Side-chain substitutions in a minibinder against a DUF2795 domain-containing protein

The target is a DUF2795 domain-containing protein from Micromonosporaceae, with the sequence: MPAITRTELLTHVEAAFADGPASRDRLLAYAVGSHARPEVVAVLERLPDKPYSTIRDLWYDLPDVPVTA

The starting binder has the sequence: MSEKEKKKLFFKFRVERTFKRLFRFLVKNKEKRAEEVLEIYHEFVAEAIEEEFDEEDKKEMHEFAKKVYEFFMKRLREEFAKQ

This is the structural model for those sequences.
Amino acid sequence: MPAITRTELLTHVEAAFADGPASRDRLLAYAVGSHARPEVVAVLERLPDKPYSTIRDLWYDLPDVPVTA
Amino acid sequence: MSEKEKKKLFFKFRVERTFKRLFRFLVKNKEKRAEEVLEIYHEFVAEAIEEEFDEEDKKEMHEFAKKVYEFFMKRLREEFAKQ
Repeated sequence: MPAITRTELLTHVEAAFADGPASRDRLLAYAVGSHARPEVVAVLERLPDKPYSTIRDLWYDLPDVPVTA
Repeated sequence: MSEKEKKKLFFKFRVERTFKRLFRFLVKNKEKRAEEVLEIYHEFVAEAIEEEFDEEDKKEMHEFAKKVYEFFMKRLREEFAKQ
């Protein structure tokens, strides 16, 4: 199974930020609703319960997720 | 406890926690697709069970996932009926 990337995460959660900051649970709901694969959902499950102002703020809590494979 | 039993417990804990998190968000935000989101997550869990567990454990894990799904789906419907 390929490792997840920031690019893959973006495809599932970018829309969660359309109306402002996105919480962990909003990110989870958007990922689930877009049929994200299990590893993507698992990564989002581990995030702290805080608002993320932008997609870039996610990377500070996911330093080991590469941009590309 | 064996490693096999630990794996089942951790999986169950994660599933319950994620269903609860989804439930809270969907109710709080009055999401139009709320039932669909819980349904998709249940399908997702079922697929993960097929990939991660031996035949011996699959029945137990599917029964668990179904019970959690039905619990939160029922609560979701009850919450939306109050509105």

All structures and binding changes described here are computational predictions rather than experimental observations.

The first mutant, Arg17Leu/Glu31Gln, has lower predicted affinity than the starting binder, which remains the current lead. Neither Arg17, in the binder's first helix, nor Glu31, in a loop, makes steady contact with the target, and the mutant cannot be placed reliably. The contacts do not explain the loss.

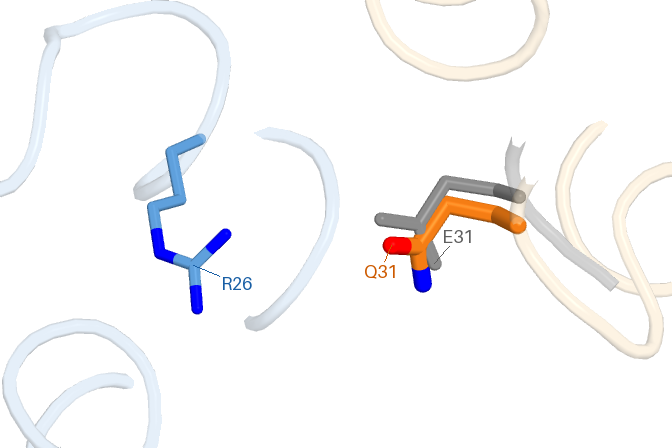
Glu31Gln, with the old side chain in gray, the new one in orange and target Arg26 in blue. The close-ups each come from a single predicted structure, whose polar contacts are dashed; the text goes by what most predictions agree on, which may be fewer bonds.

With Val37Ile, predicted affinity is much higher, and this mutant becomes the current lead. Both side chains rest against target Val32 from the binder's second helix, and binder Arg33 now also packs against target Gly33. Isoleucine keeps the branched, nonpolar character of valine and adds one carbon, which probably fills the space beside Val32 more completely.

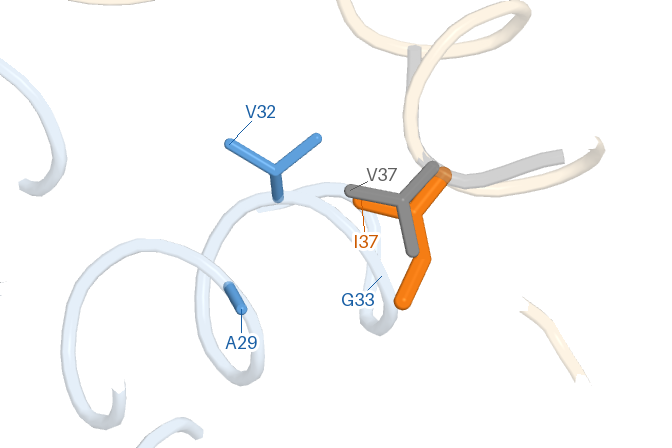
Val37Ile with target Ala29, Val32 and Gly33.

Phe25Tyr/Ala48Ser gives higher predicted affinity, and both substitutions are carried forward. In the first helix, Tyr25 preserves the ring's contacts with target Asp25, Arg26 and Ala29 and adds a hydrogen bond to Arg26. In the second, Ser48 grazes target Pro38, where alanine had no stable contact. The hydrogen bond is a plausible contributor, but the two effects cannot be separated.

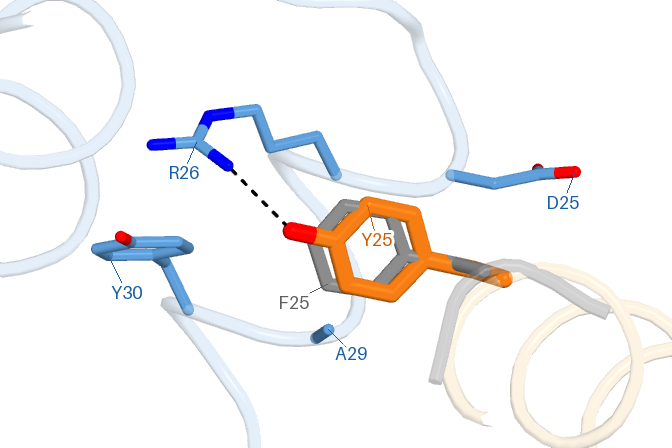
Phe25Tyr with target Asp25, Arg26, Ala29 and Tyr30.

Predicted affinity is lower for Arg21Trp than for the current lead. Arg21, in the first helix, lies against target Arg24, Asp25 and Leu28 and hydrogen-bonds to the backbone of Glu45. Tryptophan keeps the packing and removes a positive charge near target Arg24, but loses the backbone bond, while binder Leu22 parts from target Val32. These losses seem to outweigh the polar contacts that binder Arg14 and Tyr41 gain with Glu45.

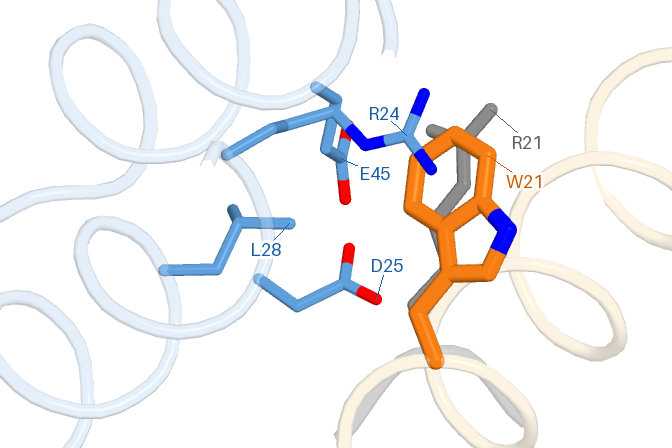
Arg21Trp with target Arg24, Asp25, Leu28 and Glu45.

The mutant Tyr25Glu/Tyr41Met has much lower predicted affinity. Glu25 loses the contact with target Ala29 and the hydrogen bond to Arg26, and brings a negative charge near target Asp25. Met41, in the second helix, still meets target Val32, while binder Arg21 loses target Leu28. Removal of either aromatic ring could be responsible.

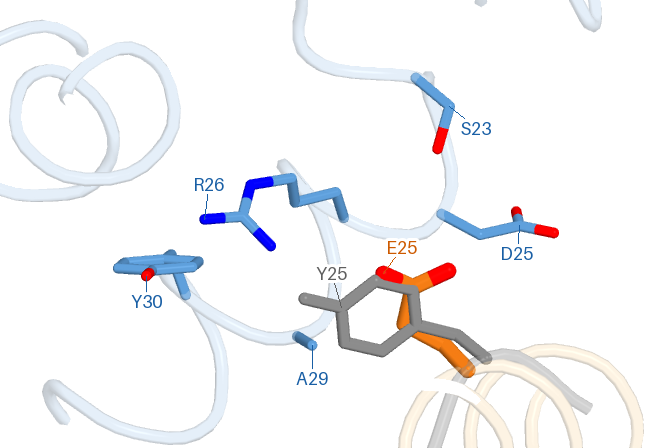
Tyr25Glu with target Asp25, Arg26 and Ala29.

Arg21Phe also leaves predicted affinity far lower, and no dependable bound arrangement emerges. Phenylalanine has no side-chain donor to replace arginine's bond to the backbone of target Glu45. Together with the tryptophan result, this suggests that the position needs a long, flexible donor more than an aromatic surface.

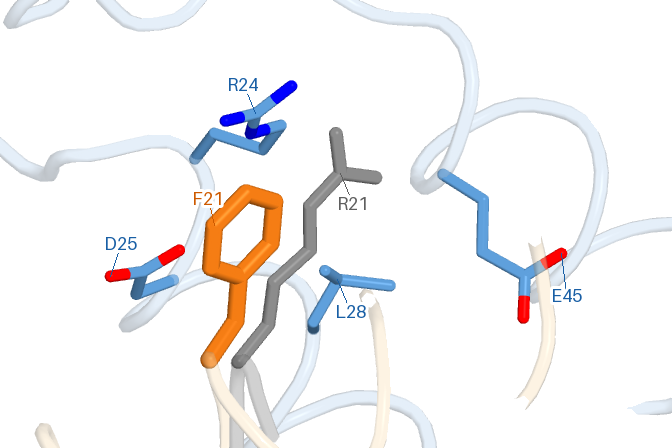
Arg21Phe with target Arg24, Asp25, Leu28 and Glu45.

For Ile37His, predicted affinity is much lower. The mutant's placement is too uncertain to assign contacts, but a flat, polar imidazole is probably a poor replacement for isoleucine against the methyl groups of target Val32.

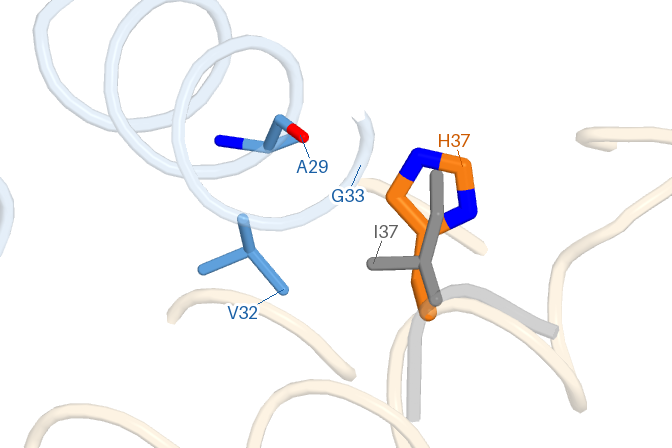
Ile37His with target Ala29, Val32 and Gly33.

Phe44Asn yields much higher predicted affinity and is incorporated into the current lead. Phenylalanine at this second-helix position lies against target Pro38 and Val41. Asparagine gives up Val41, keeps Pro38 and forms a hydrogen bond to the backbone of Ala36, in a target loop. Binder Glu47 also comes to rest on Pro38. A small amide that pairs with the loop backbone appears to suit this site better than a bulky ring.

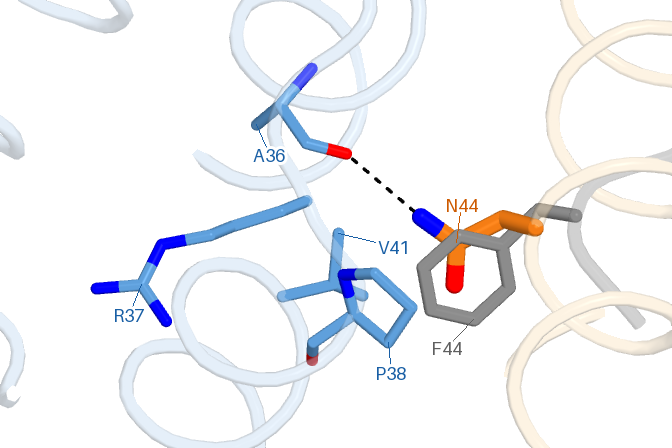
Phe44Asn with target Ala36, Arg37, Pro38 and Val41.

Predicted affinity is essentially unchanged by Glu47Leu, which is not retained. Glutamate packs against target Pro38 from the second helix, whereas leucine only brushes it. Elsewhere, binder Arg14 gains contact with target Glu45, and binder Arg24 approaches the like-charged Arg24 of the target. These small changes may offset one another.

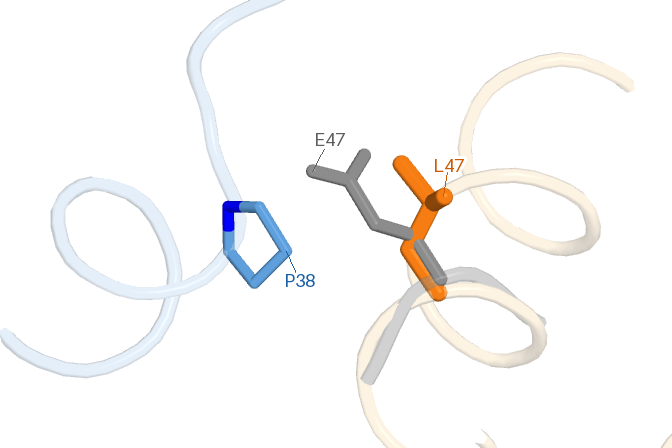
Glu47Leu with target Pro38.

Ile37Asp/Glu51Ala has far lower predicted affinity than the current lead. The original side chains contact target Val32 and Met1, respectively, and the mutant has no reliable modelled complex. A carboxylate beside nonpolar Val32 would be costly to strip of water, although shortening residue 51 may also contribute.

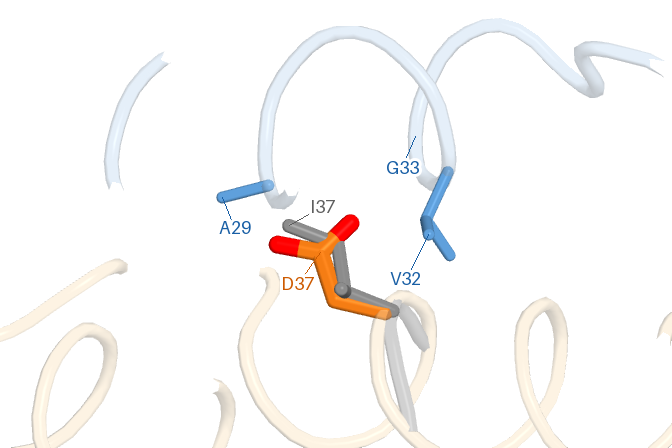
Ile37Asp, superimposed on the earlier design's pose, with target Ala29, Val32 and Gly33.

With Ile37Tyr, predicted affinity is again much lower. Tyrosine contacts target Ala29 and Gly33 instead of Val32, and Arg33, in the binder's loop, loses both its packing against Gly33 and its hydrogen bond to that residue's backbone. The ring seems too large for the space that isoleucine occupies.

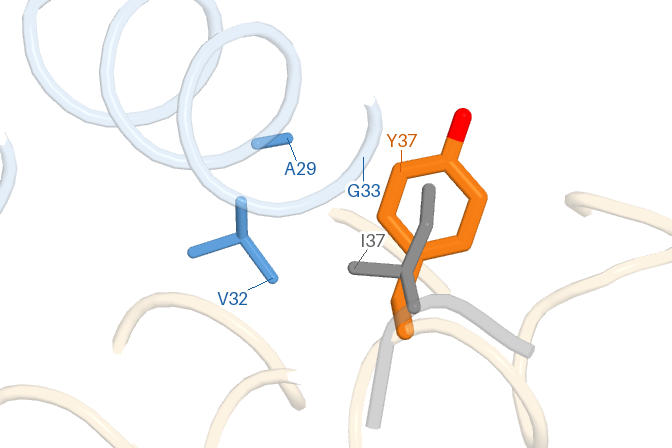
Ile37Tyr with target Ala29, Val32 and Gly33.

Tyr41Lys lowers predicted affinity. Lysine maintains the contact with target Val32 and even adds a salt bridge to target Glu45, so the contacts alone do not account for the result. One possibility is that the ion pair does not compensate for exchanging a broad, rigid ring for a flexible chain.

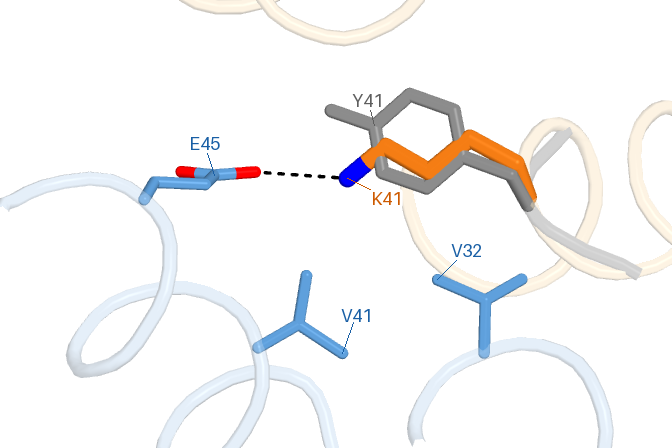
Tyr41Lys with target Val32, Val41 and Glu45.

Predicted affinity is far lower for Leu22Trp/Tyr25Asp, whose position on the target is uncertain. In the current lead, Leu22 of the first helix sits on target Leu28, Ala29 and Val32, and Tyr25 covers target Asp25, Arg26 and Ala29. Tryptophan may crowd the first patch, and aspartate may be repelled by target Asp25, but neither effect is isolated.

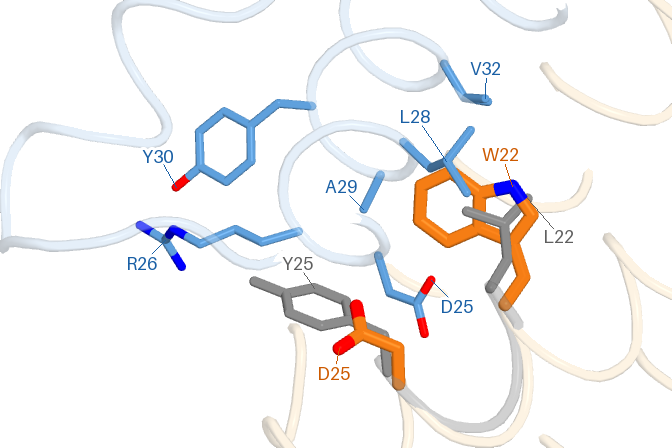
Leu22Trp/Tyr25Asp, superimposed on the earlier design's pose, with target Asp25, Arg26, Leu28, Ala29 and Val32.

The mutant Tyr25Phe/Asn29Ala shows much lower predicted affinity and cannot be positioned with confidence. Phenylalanine lacks the hydroxyl that presumably bonds to target Arg26, while Asn29, in the first helix, has no persistent target contact to lose. Earlier designs form a modelled interface with Phe25, so the missing hydroxyl may not explain the whole decline.

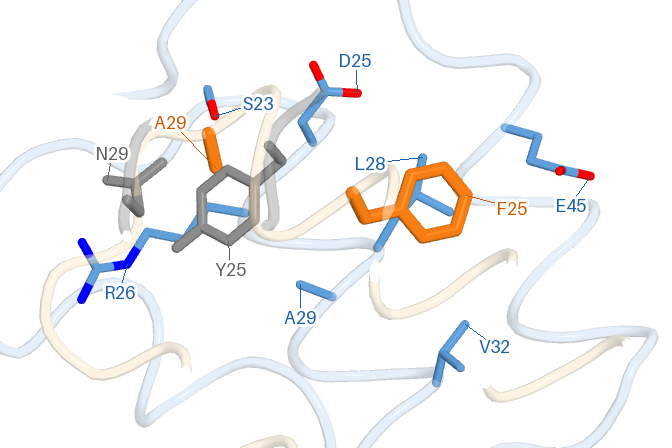
Tyr25Phe/Asn29Ala with target residues including Asp25, Arg26 and Ala29.

Ile40Leu makes little difference to predicted affinity, and isoleucine stays. Both isomers reach target Val32 and His35 from the second helix. Leucine also touches target Gly33, and binder Tyr41 gains target Val41, but these added contacts bring no evident benefit.

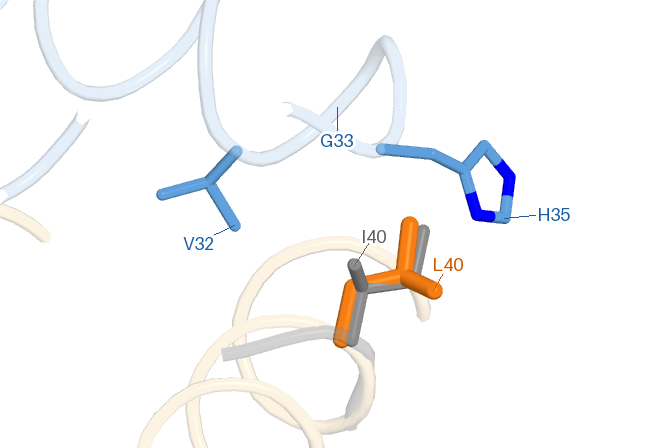
Ile40Leu with target Val32, Gly33 and His35.

For Arg14Ile, predicted affinity is about the same, and the current lead is kept. Arginine at this first-helix position only skims target Glu45, whereas isoleucine packs against it. Binder Arg17 and Arg21 gain salt bridges to Glu45 as Thr18 loses its hydrogen bond to it, suggesting that the glutamate can exchange partners at little net cost.

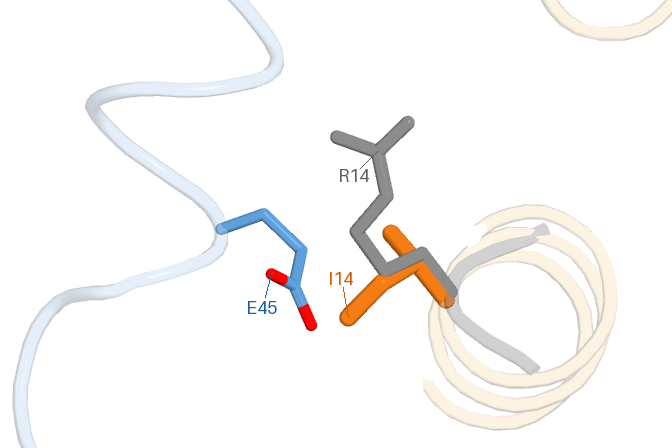
Arg14Ile with target Glu45.

Ile40Asn leaves predicted affinity similar and is not carried forward. Asparagine loses target His35 but stays against Val32 and hydrogen-bonds to its backbone. The polar bond may make up for the reduced packing.

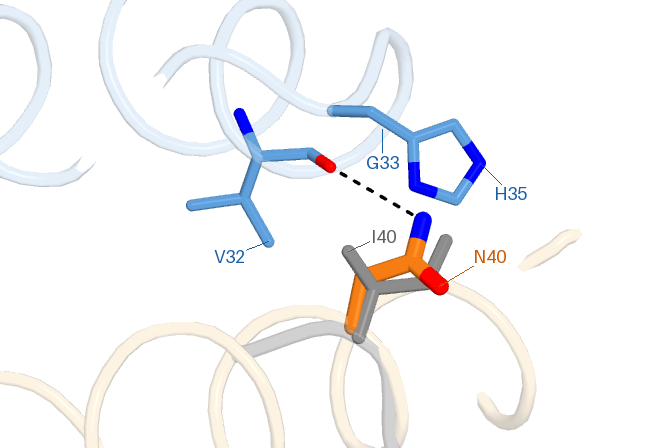
Ile40Asn with target Val32, Gly33 and His35.

The best design of the series is Phe25Tyr/Val37Ile/Phe44Asn/Ala48Ser, with a confidently modelled interface and much higher predicted affinity than the starting binder. Its sequence is: MSEKEKKKLFFKFRVERTFKRLFRYLVKNKEKRAEEILEIYHENVAESIEEEFDEEDKKEMHEFAKKVYEFFMKRLREEFAKQ

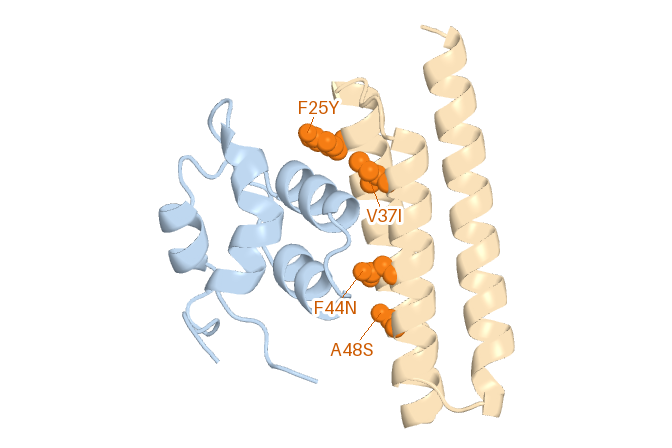
The whole final complex, with the target in pale blue, the binder in pale orange and the side chains that differ from the start as orange spheres.

Against this target, the predictions favor a binder that covers the nonpolar helical surface at Leu28, Ala29 and Val32 with closely fitting side chains, here Leu22, Ile37, Ile40 and Tyr41. Position 37 shows the sharpest preference, with isoleucine far ahead of the smaller valine and of the histidine and tyrosine rings. Tyrosine is preferred to lysine at 41, whereas position 40 accepts isoleucine, leucine or asparagine.

Around this patch, the predictions favor hydrogen bonds to the target backbone, from a long arginine at binder position 21 to Glu45 and from a compact asparagine at 44 to Ala36. Binder Thr18 and Arg33 also bond to target Glu45 and Gly33, respectively, although neither is varied. Tyrosine at 25 appears to suit target Arg26 and Ala29, on evidence drawn only from double mutants, and positions 14 and 47 tolerate the nonpolar replacements tried. The substitutions to avoid are aromatic rings at 21 and 37, phenylalanine at 44 and, less certainly, acidic residues at 25 or 37 and tryptophan at 22.